A tyrosine on a loop of guanyl-specific ribonuclease Sa, a bacterial RNA-cutting enzyme, was the landmark of the site where a 64-residue minibinder was modelled. All structures and binding effects described here were computed, and none has been tested experimentally.

The target: MALTAASSVFLGANATARETAPSVTDQMATVSVAELPREAQRTLTLIAQGGPFPYAKDGITFGNYEKRLPKMPRGYYHEYTVPTPGARNRGARRIICGGNQRAVDPCYYTQDHYNSFERIRE

The starting binder: MTIEEKIAKLDKTFGGRIQRLFERVMARNPGKEARFDAILDKALEIVPNGPTHDEKHAILKALQ

That tyrosine, Tyr65, lay against His53, Asp54 and His57 of the binder's fourth helix. The preceding loop, Gly50 to Thr52, offered backbone hydrogen bonds to the target's Arg90, Arg94 and His113, while binder Arg17 and Glu55 formed salt bridges with target Glu66 and Lys57, respectively. Every swap was made in the binder, and each mutant was built on and compared with the best design so far, the template.

## Mutant 1: position 54

With asparagine in place of Asp54, the binder was predicted to perform far worse than the template. The aspartate had hydrogen-bonded to the target's Gly63 backbone and rested on Tyr65. Asparagine keeps the shape and drops the charge, but the mutant could not be placed reliably, leaving the cause unclear.

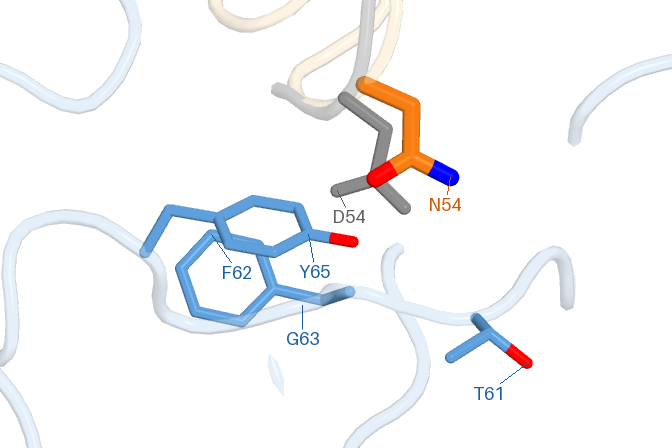
Asparagine (orange) in place of Asp54 (gray), laid onto the template's pose, with target Gly63 and Tyr65 in blue. These views use one predicted model apiece and draw its polar contacts as dashes; only those that persist from model to model count as bonds in the text.

## Mutant 2: positions 56 and 60

Checked in silico, leucine in place of Lys56 with lysine in place of Leu60 looked like a downgrade. Leu56 still touched the target's Tyr114 but gave up the lysine's hydrogen bonds and packing with His113. Binder Lys60 gained a salt bridge to target Glu66, apparently too little to compensate.

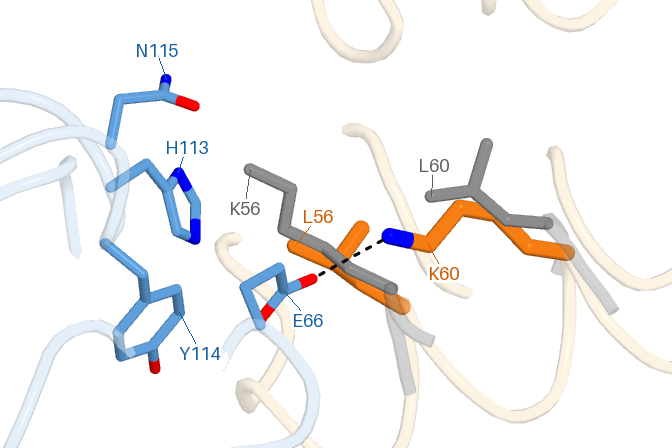
Leucine in place of Lys56 and lysine in place of Leu60, with target Glu66, His113 and Tyr114.

## Mutant 3: position 52

For predicted binding, phenylalanine in place of Thr52 was detrimental. The ring kept threonine's contacts with the target's Lys57, Ile60 and Glu79 and added Arg90. However, binder Pro51 and His53 lost hydrogen bonds to target His113 and Asn64, respectively, suggesting that the bulk disturbed its neighbours.

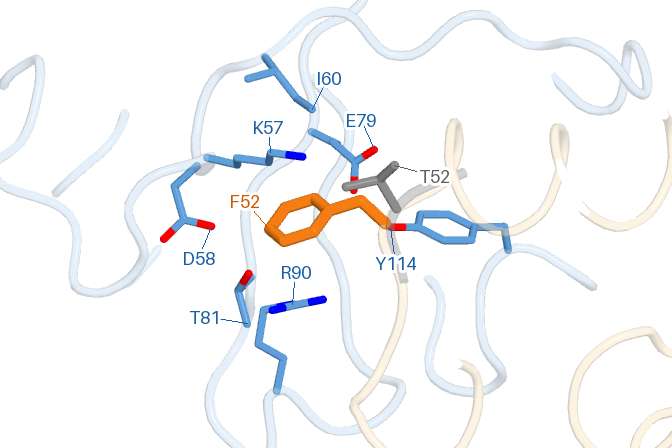
Phenylalanine in place of Thr52, with target Lys57, Ile60, Glu79 and Arg90.

## Mutant 4: positions 49 and 55

Histidine went in place of Asn49 and glycine in place of Glu55, and the computed outcome was a steep decline. Asn49 had only grazed the target, whereas Glu55 had paired with its Lys57. No dependable complex emerged; glycine removes that charge and tends to weaken helices, though either swap could have been responsible.

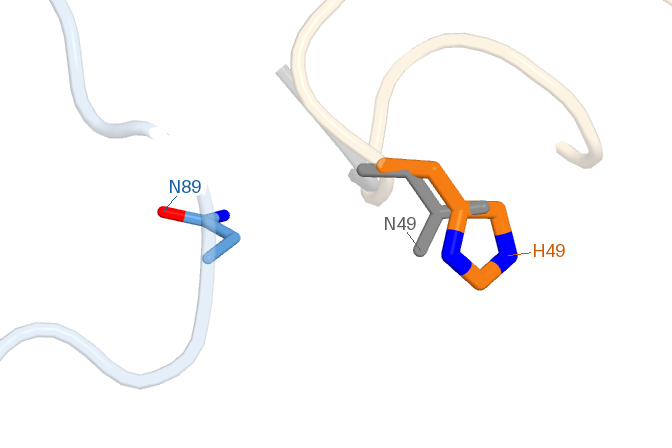
Histidine in place of Asn49, laid onto the template's pose, with target Asn89.

## Mutant 5: position 48

The mutant with glutamine in place of Pro48 was expected to bind more tightly, and became the template. The backbone hydrogen bond to target Asn89 persisted. Elsewhere, binder Thr13 engaged the target's His113 and Asn115, and binder Asp54 hydrogen-bonded to target Tyr65, while positions 51 to 53 shed some contacts. Glutamine may simply have suited the third helix better than proline.

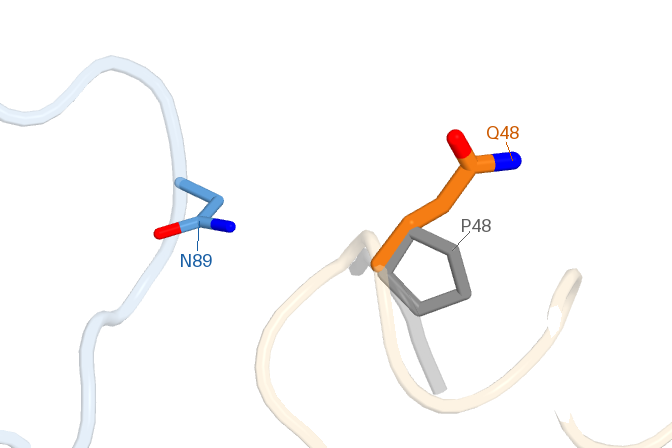
Glutamine in place of Pro48, with target Asn89.

## Mutant 6: positions 52, 53 and 57

Isoleucine in place of Thr52, arginine in place of His53 and asparagine in place of His57 together performed far worse in the modelling. His53 had nestled among the target's Phe62, Gly63, Tyr65 and Tyr114, where a long arginine might fit poorly. With no trustworthy placement, the swaps could not be disentangled.

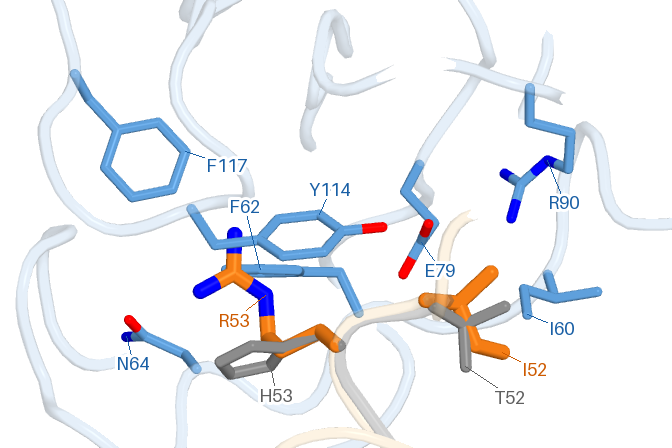
Arginine in place of His53 and isoleucine in place of Thr52, laid onto the template's pose, with target Ile60, Phe62 and Tyr114.

## Mutant 7: position 50

In silico, glutamate in place of Gly50 looked like a major downgrade. The glycine backbone had bonded to the target's Arg90 and Arg94. An acid might seem a natural partner for them, but the binding mode became uncertain, perhaps because the loop needed glycine's small size or flexibility.

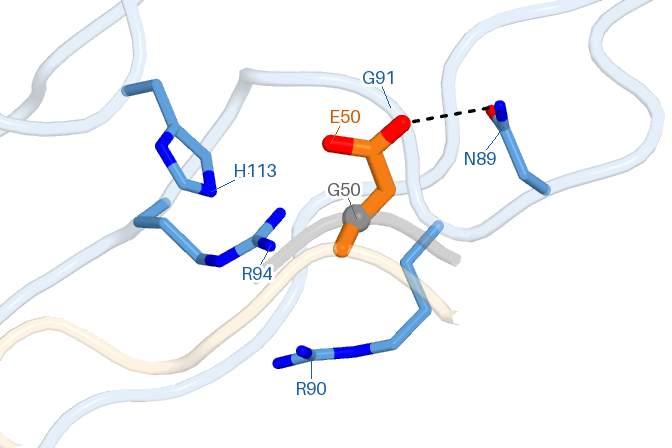
Glutamate in place of Gly50, with target Arg90 and Arg94.

## Mutant 8: position 14

As far as modelled binding went, asparagine in place of Phe14 was highly detrimental. Phenylalanine had only brushed target Asn115, and asparagine made no lasting contact. Yet binder His53 lost its hydrogen bond to target Tyr65, and binder Lys56 left target Tyr114, so the ring may have supported the fold behind the interface.

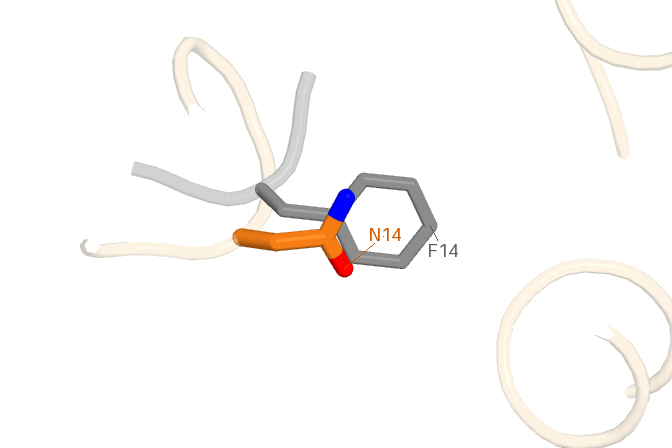
Asparagine in place of Phe14, with no target residue near enough to draw.

## Mutant 9: positions 15, 17 and 53

Alanine went in place of Gly15, phenylalanine in place of Arg17 and leucine in place of His53; predicted binding fell sharply. The complex was too uncertain to read. Still, phenylalanine cannot reproduce the salt bridge to target Glu66, nor leucine the side-chain hydrogen bond to the target's Tyr65 backbone.

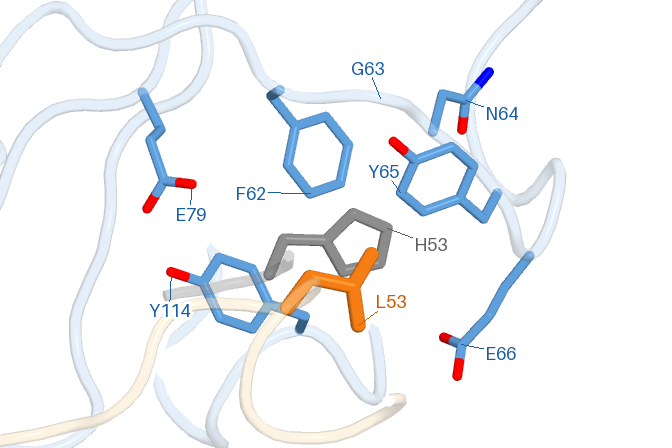
Leucine in place of His53, with target Phe62, Tyr65 and Tyr114.

## Mutant 10: positions 50, 52 and 54

With serine in place of Gly50, glutamate in place of Thr52 and methionine in place of Asp54, the binder was expected to bind much less tightly. It found no convincing position. Losing the loop glycine or the aspartate's hydrogen bond to target Tyr65 could have contributed, as could bringing an acid near target Glu79.

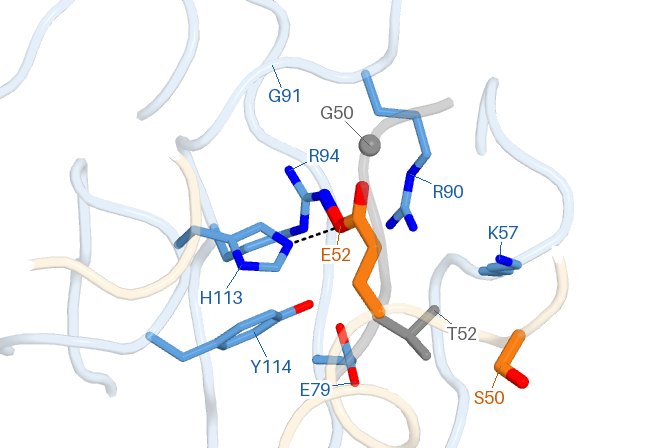
Glutamate in place of Thr52 and serine in place of Gly50, with target Lys57, Glu79, Arg90 and Arg94.

## Mutant 11: positions 51 and 54

Isoleucine in place of Pro51 with asparagine in place of Asp54 was predicted to outperform the template, and both were carried forward. Ile51 kept the packing on target His113 and added a backbone bond to Arg90. Binder Asn54 bonded to the target's Thr61 and Gly63 backbones while still resting on Tyr65.

The same asparagine had fared very badly alone in the starting binder, so its effect probably depended on Ile51, Gln48 or both. Removing the prolines may have let the loop settle differently.

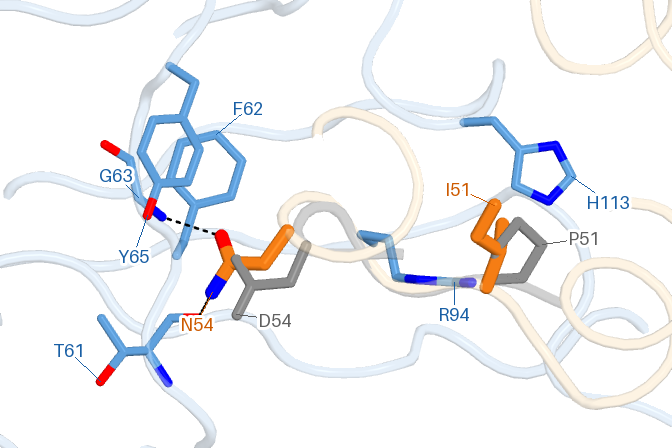
Isoleucine in place of Pro51 and asparagine in place of Asp54, with target Thr61, Gly63, Tyr65 and His113.

## Mutant 12: positions 17, 55 and 60

Checked computationally, tyrosine in place of Arg17, aspartate in place of Glu55 and histidine in place of Leu60 looked like a large downgrade. Asp55 preserved the salt bridge to target Lys57, but neither Tyr17 nor His60 of the binder held target Glu66. That loss plausibly mattered, as did binder His53 parting from target Asn64.

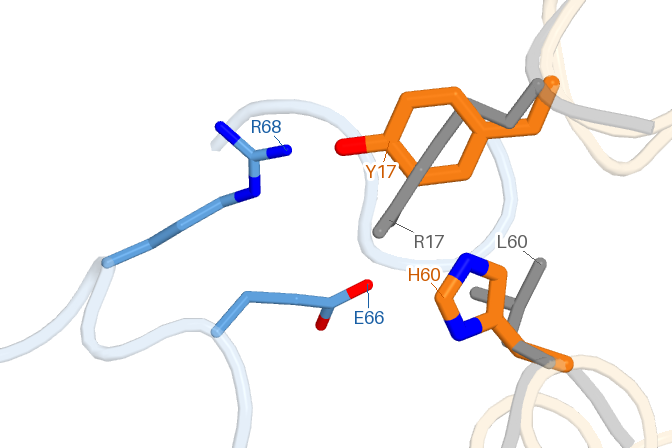
Tyrosine in place of Arg17 and histidine in place of Leu60, with target Glu66 and Arg68.

## Mutant 13: positions 15, 51 and 54

Glutamine in place of Gly15, threonine in place of Ile51 and leucine in place of Asn54 were severely detrimental to computed binding. No reliable arrangement was found. Leucine cannot make asparagine's hydrogen bonds to the target's Thr61 and Gly63, which offered one possible explanation.

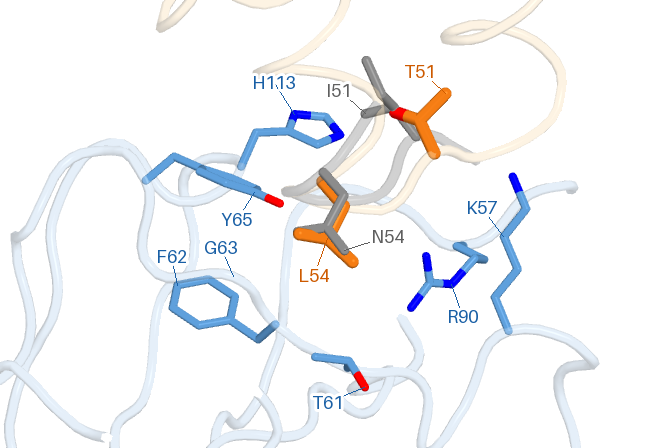
Leucine in place of Asn54 and threonine in place of Ile51, laid onto the template's pose, with target Thr61, Gly63 and His113.

## Mutant 14: positions 17, 44 and 53

Glutamine went in place of both Arg17 and His53, and methionine in place of Leu44; the predicted result was a decline. Gln17 hydrogen-bonded to target Glu66, and position 44 stayed off the interface. Gln53 still bonded to the target's backbone, but it and binder Asn54 no longer lay against target Tyr65. The amide seemed to replace histidine's polarity better than its packing.

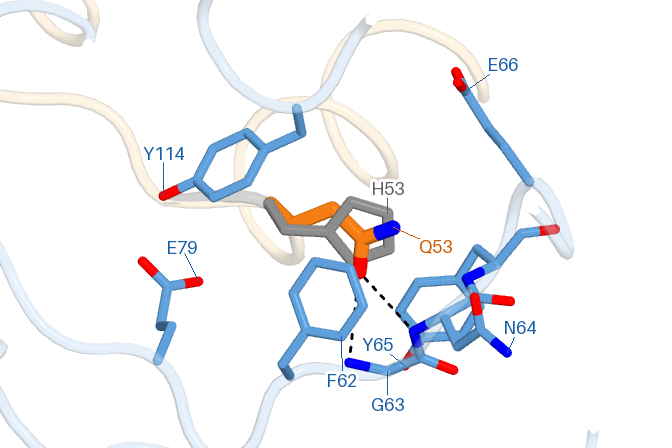
Glutamine in place of His53, with target Phe62, Gly63, Asn64, Tyr65 and Tyr114.

## Mutant 15: positions 49 and 51

The mutant with aspartate in place of Asn49 and glutamate in place of Ile51 was expected to bind less tightly. These residues gained backbone bonds to the target's Arg90 and His113, respectively, but neither acid formed a salt bridge. Binder Thr13 also let go of target His113 and Asn115, which may have outweighed the gains.

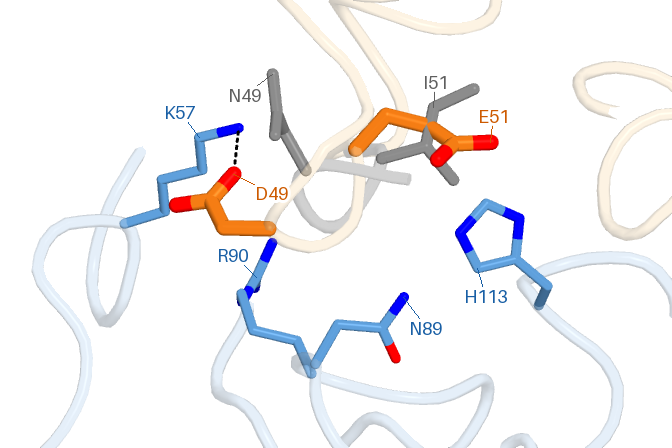
Glutamate in place of Ile51 and aspartate in place of Asn49, with target Lys57, Arg90 and His113.

## Mutant 16: position 55

Tryptophan in place of Glu55 performed far worse than the template in the prediction. The mutant could not be positioned with any certainty. Presumably the salt bridge to target Lys57 was missed, the large ring was hard to accommodate, or both.

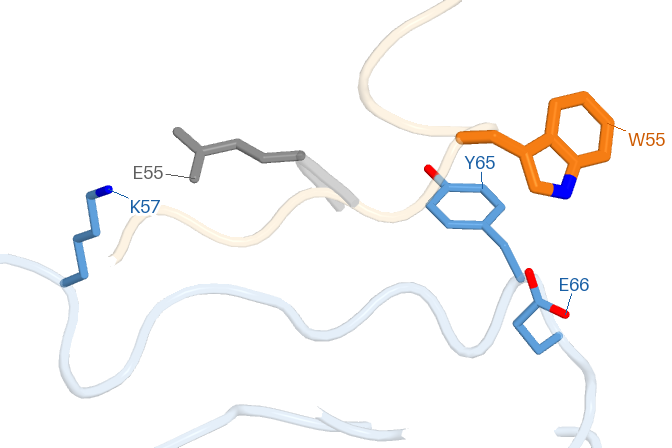
Tryptophan in place of Glu55, laid onto the template's pose, with target Lys57, Tyr65 and Glu66.

## Mutant 17: positions 53 and 56

In silico, methionine in place of His53 with glutamate in place of Lys56 looked like a severe downgrade. There was no credible complex to inspect. The pair removed the ring that bonded to the target's Asn64 and Tyr65 backbones and the amine that reached its His113 and Asn115; either loss could have mattered.

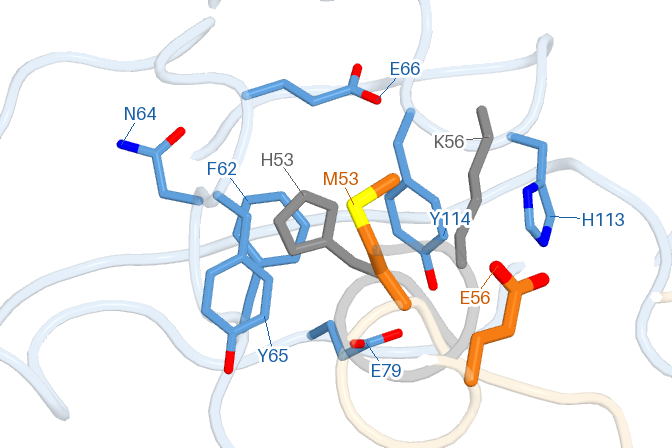
Methionine in place of His53 and glutamate in place of Lys56, with target Asn64, Tyr65, His113 and Tyr114.

## Mutant 18: positions 17, 35 and 44

For predicted binding, glutamine in place of Arg17, lysine in place of Arg35 and phenylalanine in place of Leu44 were beneficial, and all entered the template. Gln17 traded the salt bridge with target Glu66 for a hydrogen bond and removed a positive charge near target Arg68. Binder positions 35 and 44 made no persistent target contact before or after.

Reduced repulsion and better internal packing were both plausible, but no swap was isolated. Gln17 had also appeared in the less favourable mutant 14, where replacing His53 may have masked any benefit.

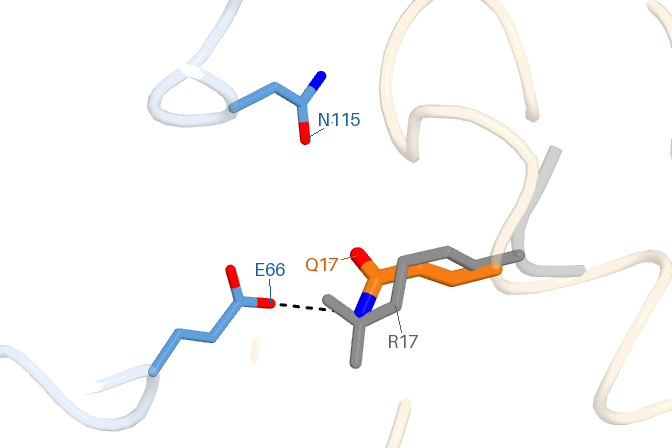
Glutamine in place of Arg17, with target Glu66 and Asn115.

## Mutant 19: position 53

Arginine went in place of His53, this time alone, and computed binding declined steeply. Histidine had fitted against the target's Phe62 and Tyr114 while bonding to its Asn64 and Tyr65 backbones. The mutant had no well-defined placement, consistent with a niche unsuited to a long, charged side chain.

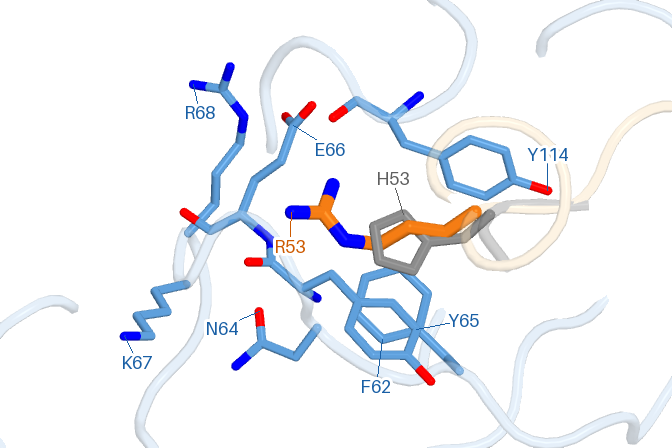
Arginine in place of His53, laid onto the template's pose, with target Phe62, Asn64, Tyr65 and Tyr114.

## What the predictions favoured

The best design was mutant 18, carrying Gln17, Lys35, Phe44, Gln48, Ile51 and Asn54. It was predicted to bind far better than the starting binder, with a confidently modelled interface.

Its sequence: MTIEEKIAKLDKTFGGQIQRLFERVMARNPGKEAKFDAILDKAFEIVQNGITHNEKHAILKALQ

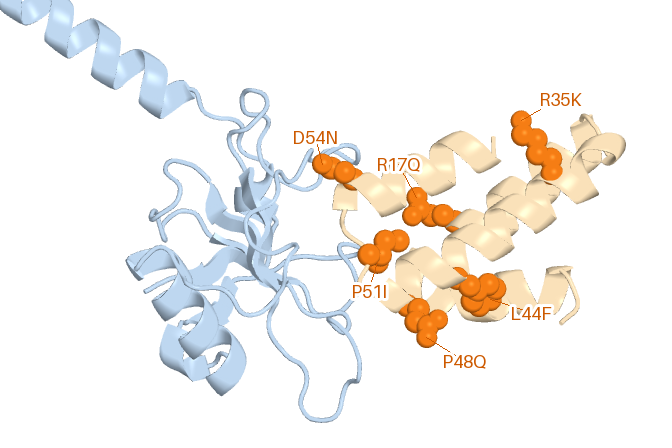
The final complex, with the target pale blue, the binder pale orange and side chains that differ from the start as orange spheres.

The predictions favoured an interface carried by binder positions 48 to 57. Positions 48 to 51 presented backbone to the target's Lys57, Asn89, Arg90, Arg94 and Tyr114, and did best with glutamine at 48, glycine at 50 and isoleucine at 51, followed by a compact threonine at 52. At the centre, histidine at 53 combined packing with hydrogen bonding, and every mutant that replaced it fared worse.

Around that histidine, the models preferred a small polar residue at 54 (asparagine when accompanied by Gln48 and Ile51), glutamate at 55 facing target Lys57, and lysine at 56 reaching target His113. Binder His57 stayed on target Tyr65, though it was never varied alone. Farther away, the best design kept phenylalanine at 14 and a polar partner for target Glu66 at 17. The predictions argued against bulky rings at 52 or 55, acids at 49 to 52 despite the nearby target arginines, and hydrophobic replacements at 17, 53, 54 or 56, although much of that evidence came from combined swaps.